Designing a minibinder for a Bacteroidaceae HTH crp-type domain-containing protein

The target is an HTH crp-type domain-containing protein from Bacteroidaceae.

Target sequence: MMKTNLNYCIVLSSEQLVYLAGSKYGIDRMKILHRLIEEAVLKETDYATKGFSTTLQVGQAVLSEVDLANKLGYDKKTISRLLDKMNQLGIVVSTQSNRTSIHTLKCISAWM

Starting binder: MLSKYEQIEIAVFDKNGKEVRDMKFFLEDFGKDPYEFLSEMVKFLAEPVEAIKEEKKKKGEDEKDAEENFRFVFFISFNN

Modelled complex:
Amino acid sequence: MMKTNLNYCIVLSSEQLVYLAGSKYGIDRMKILHRLIEEAVLKETDYATKGFSTTLQVGQAVLSEVDLANKLGYDKKTISRLLDKMNQLGIVVSTQSNRTSIHTLKCISAWM
Amino acid sequence: MLSKYEQIEIAVFDKNGKEVRDMKFFLEDFGKDPYEFLSEMVKFLAEPVEAIKEEKKKKGEDEKDAEENFRFVFFISFNN
């Protein structure tokens, strides 16, 4: 029986790597990315709340900025600024939807 | 969803797509906190990128030429 391993790849440019390696006010930027990876779906998944529904594709994560801030213990405004920069650099693509955010982890590929 | 990392391979490719570095790590190398290990590896790999950029600036080279265009690939295997 073949062993069933799951795989993914993080692919970063020099600019993206340097940004994720940096810290400001003691914030580990890689923890934000790791939390989104933990929330990402590994298969096509229906998501529904009141007034909103969608089908999440592999590698997408639904996580509000408030929830992300609470889970990591960081200030919400700080999380918002860091995510804005990650979006600007192409590390993630985030869209707002009905009191939450859908994050596409653009730096992640080969989800298995 | 991700519960246990088993292997982390890090490959670095230059601007021409040539692999210039390849490192493999297993559970015994990163222990039970792979996120901490990945965070430290990201910082480790960023150091030479910043050093090369600063050295070129000191020599008065074009700032465009000071940027390194490497591609860093982290191949992660895990068991769920």

All structures and binding effects described here come from computer prediction, not from experiments.

Trial 1. The first swap in the binder is N to Q at position 79. It scores about level with the starting design, which remains the reference, the best design so far. N79 only grazes target K3 and T4, and the longer Q79 grazes T4 and N5. Neither amide finds a firm partner.

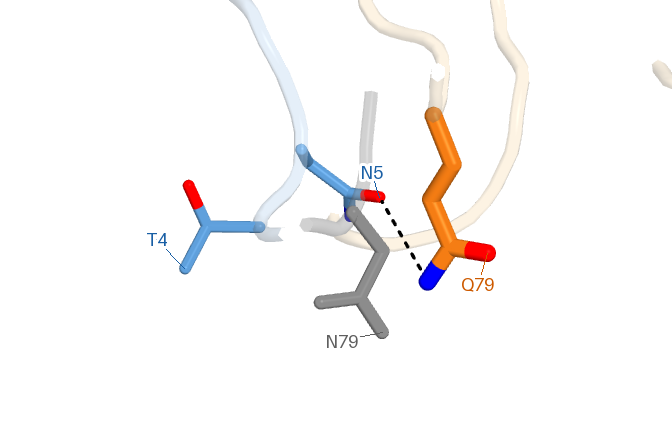
N to Q at position 79 near target T4 and N5, with the old binder laid onto the new pose, the old side chain gray, the new one orange and target residues blue. Each close-up shows one of several predicted models, with close polar atoms joined by dashes; only those that persist from model to model count as bonds in the text.

Trial 2. This trial combines F to L at position 70, F to W at 72 and F to Y at 75. The predicted effect is neutral. L70 loses the backbone hydrogen bonds to target S14, but W72 and binder E67 both gain bonds to that serine, which may compensate. W72 still lies against target L12 and L17, and Y75 covers target C9 as F75 did.

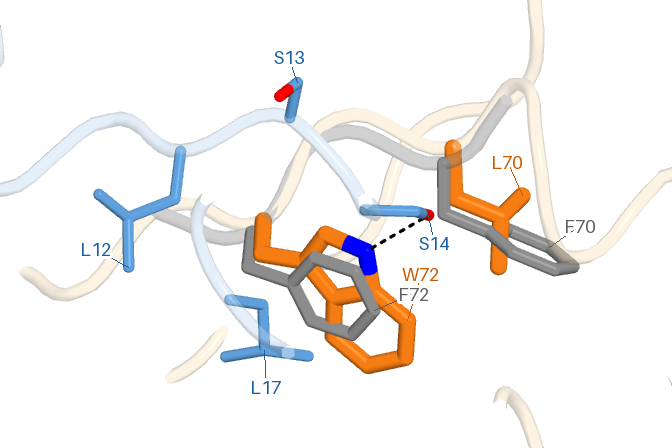
F to W at position 72 and F to L at 70, with target L12, S13, S14 and L17.

Trial 3. The swaps are M to F at position 1, V to L at 49 and E to W at 50. The design scores on a par with the reference. F1 has no lasting hold on the target. On the binder's helix, L49 and W50 keep their predecessors' contact with target V18, and L49 also reaches S14. Extra hydrophobic bulk here brings no evident benefit.

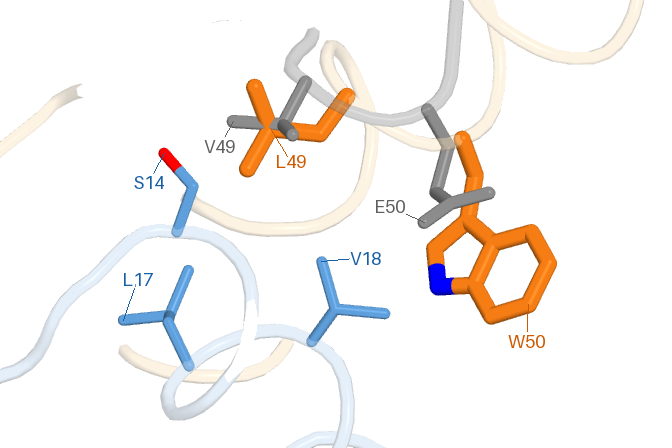
V to L at position 49 and E to W at 50, with target S14, L17 and V18.

Trial 4. Next come S to N at position 39, F to I at 72 and I to A at 76. The predicted effect is strongly negative. N39 trades a hydrogen bond to target D28 for contact with M30. Positions 72 and 76, on the binder's strand, keep their backbone bonds, but I72 gives up packing against target L12, S13 and S14, and A76 against Y8 and I10. Lost nonpolar contact is a likely cause, though the swaps cannot be separated here.

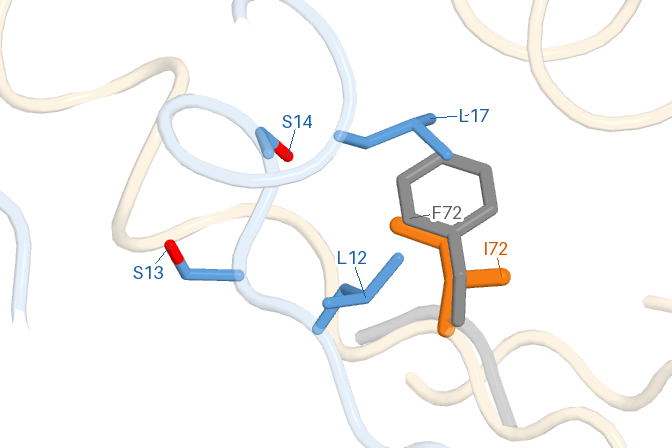
F to I at position 72, with target L12, S13, S14 and L17.

Trial 5. This trial makes K to N at position 43, R to K at 71 and F to Y at 74. It scores far below the reference. The old residues rest against target A21, V11, and I10 and L17, respectively. The new design has no reliable placement on the target, so contacts cannot explain the drop.

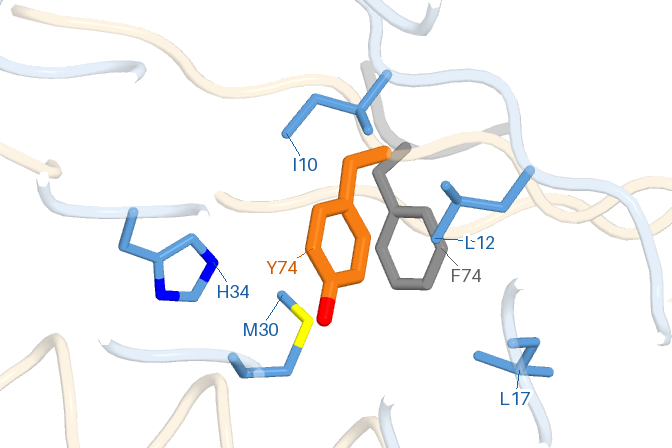
F to Y at position 74, with target I10, L12, L17, M30 and H34.

Trial 6. The only swap is E to Q at position 6, and the prediction is essentially unchanged. This loop residue merely brushes target N5 as a glutamate and has no regular partner as a glutamine, so its charge seems to matter little.

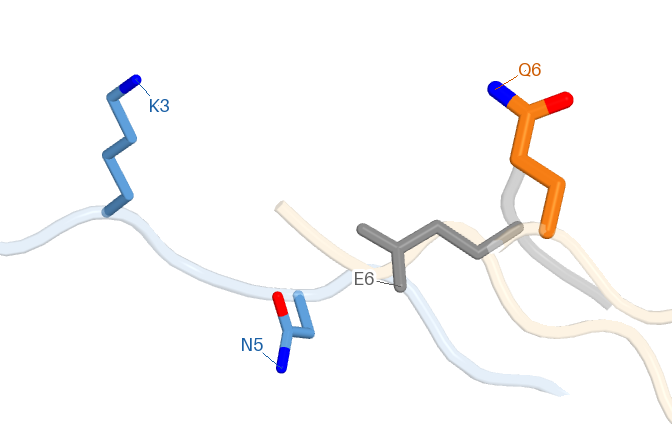
E to Q at position 6, with target K3 and N5.

Trial 7. Here the swaps are S to N at position 39, K to I at 43 and F to Y at 74. The predicted effect is negative. N39 again exchanges the bond to target D28 for contact with M30, while I43 stays on target A21. Y74 keeps hold of target I10 but loses L17. Both designs with Y74 fall behind, suggesting that a hydroxyl suits this hydrophobic spot poorly, although it is never tested alone.

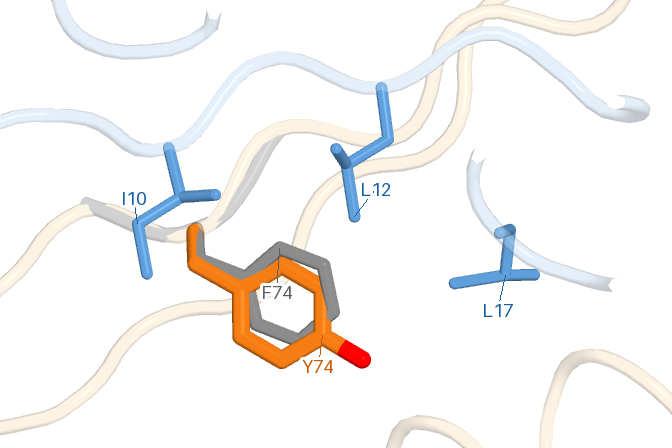
F to Y at position 74, with target I10, L12 and L17.

Trial 8. A single swap, F to L at position 72, scores far below the reference. Like I72, L72 keeps the backbone bond to target L12 and the contact with L17, but no longer covers L12, S13 and S14. Binder F70 and S39 also lose hydrogen bonds to the target. Since W is tolerated in trial 2, this site appears to need a broad aromatic ring.

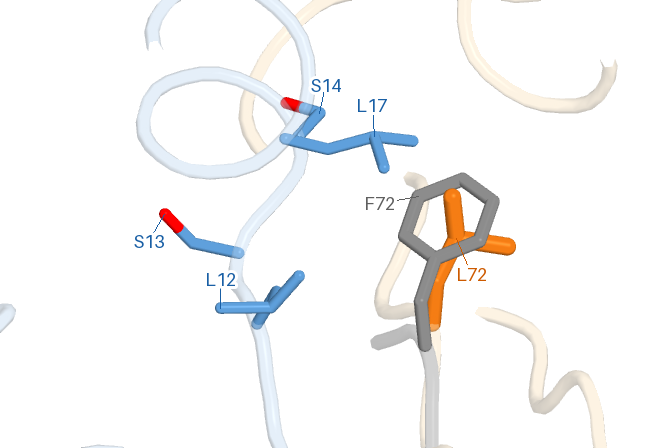
F to L at position 72, with target L12, S13, S14 and L17.

Trial 9. The swaps are V to I at position 42, F to L at 74 and I to V at 76. The predicted effect is positive, and this design becomes the reference. I42 meets target L17, L20, A21 and M30 just as V42 did, with an added carbon. L74 keeps its backbone bond to target I10 but sheds the ring's packing, while V76 holds on to Y8 and I10. Binder L38 now reaches target I10 and M30, and binder L45 reaches L17. Smaller strand residues may let the helix settle closer, but no one swap can take the credit.

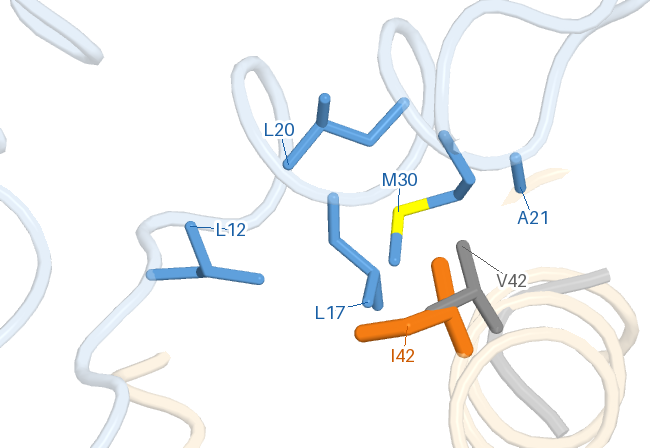
V to I at position 42, with target L12, L17, L20, A21 and M30.

Trial 10. This trial brings L to T at position 38, V to W at 76 and S to Q at 77. It scores far below the new reference. The shorter, polar T38 only skims target I10 and M30, W76 loses I10, and Q77 drops the hydrogen bond to target N7. Backbone bonds from binder F78 and N80 to target L6 and T4 also vanish, perhaps because the bulky tryptophan pries the strands apart.

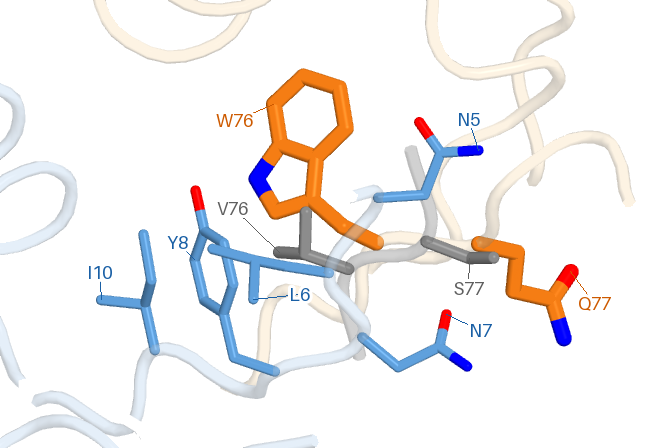
V to W at position 76 and S to Q at 77, with target N5, L6, N7, Y8 and I10.

Trial 11. With Y to N at position 35, I to V at 42 and L to V at 74, the predicted effect is negative. N35 gains a hydrogen bond to target H34, and binder E36 forms a salt bridge with target K31. However, V42 loses target L20, V74 offers only its backbone bond, and binder L38 leaves target I10 and M30. The polar gains apparently cannot make up for thinner hydrophobic packing.

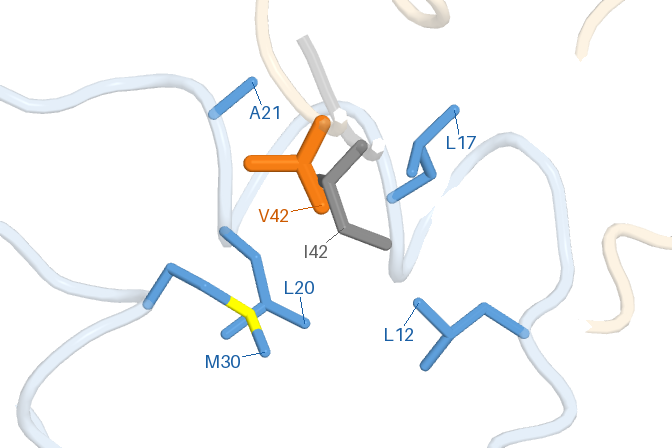
I to V at position 42, with target L12, L17, L20, A21 and M30.

Trial 12. Swapping S to R at position 77 leaves the design level with the reference. The serine's hydrogen bond to target N7 gives way to an arginine lying against the same residue. That bond looks dispensable, so its loss alone is unlikely to explain trial 10.

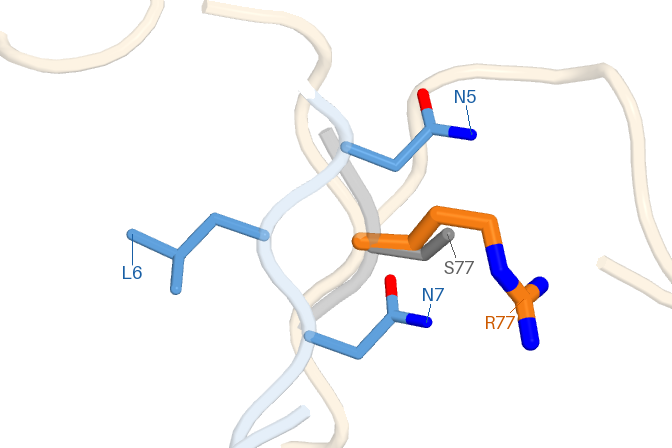
S to R at position 77, with target N5, L6 and N7.

Trial 13. The swaps are Y to F at position 5, S to D at 39 and V to A at 76. The predicted effect is strongly negative. F5 gains contact with target Y8. D39 bonds to target H34 but sits close to D28, where like charges probably repel. A76 cannot reach target I10, and binder L38 loses I10 and M30. Either the charge or the missing bulk could be responsible.

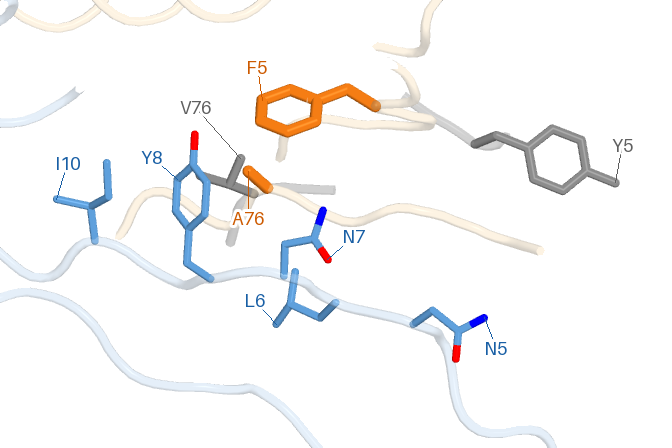
V to A at position 76 and Y to F at 5, with target N5, L6, N7, Y8 and I10.

Trial 14. The one swap is E to L at position 67. It scores above the reference and takes its place. This loop position hardly meets the target, with E67 brushing E15 and L67 brushing S14. Removing a negative charge near target E15 may help, and binder L74 now nestles against target I10, but such light contacts leave the cause uncertain.

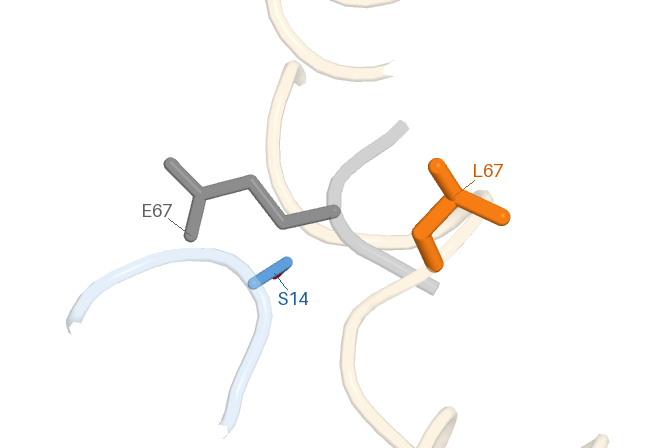
E to L at position 67 near target S14, with the old binder laid onto the new pose.

Trial 15. This trial makes K to N at position 4, F to L at 75 and V to I at 76. The design scores below the reference. N4 has no consistent target partner, L75 adds target L6 to its contact with C9, and I76 keeps Y8 and I10 while adding a backbone bond to N7. Binder N80, though, lets go of target T4 and L6. A loosened strand end may outweigh the gains.

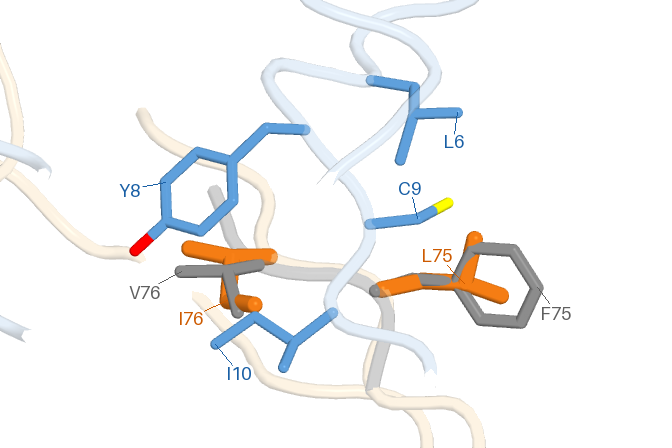
V to I at position 76 and F to L at 75, with target L6, Y8, C9 and I10.

Trial 16. For Y to E at position 35, the predicted effect is neutral. E35 leans on target H34 as Y35 did, while binder S39 switches from touching target M30 to bonding with D28. A ring seems unnecessary here.

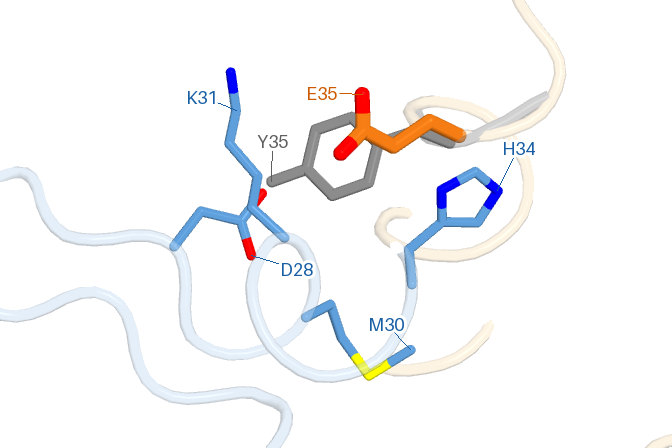
Y to E at position 35, with target D28, M30, K31 and H34.

The best design is the one from trial 14. It scores above the start, has a confidently predicted interface, and carries V to I at position 42, E to L at 67, F to L at 74 and I to V at 76.

Final binder: MLSKYEQIEIAVFDKNGKEVRDMKFFLEDFGKDPYEFLSEMIKFLAEPVEAIKEEKKKKGEDEKDALENFRFVLFVSFNN

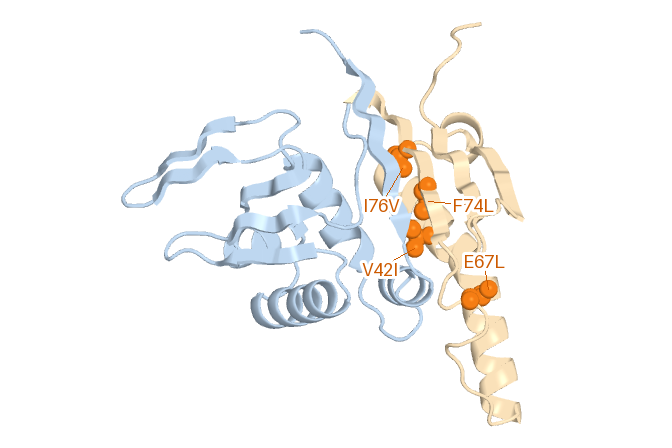
The whole final complex, with the target pale blue, the binder pale orange and side chains that differ from the start as orange spheres.

The predictions favor a binder that pairs a strand with the target's strand and lays a helix over the hydrophobic surface beside it. Binder positions 72, 74, 76, 78 and 80 make the backbone hydrogen bonds, running from target L12 to T4. The clearest side-chain need is an aromatic ring at 72, against target S13, S14 and L17. Around target I10, the favored combination is moderately sized and nonpolar, with L at 74 and V at 76. On the helix, it is L at 38 against target I10 and M30, and I at 42 among L17, L20, A21 and M30, backed by binder L45 and A46. These preferences come from combined swaps and are less certain. At 67, leucine is favored over glutamate, while positions 6, 35, 49, 50, 77 and 79 tolerate the changes tried.

The predictions argue most directly against an aliphatic residue at 72. More tentatively, they disfavor Y at 74, A or W at 76, T at 38, N or D at 39 near target D28, and changes that loosen the end of the strand or trade hydrophobic packing for polar contacts.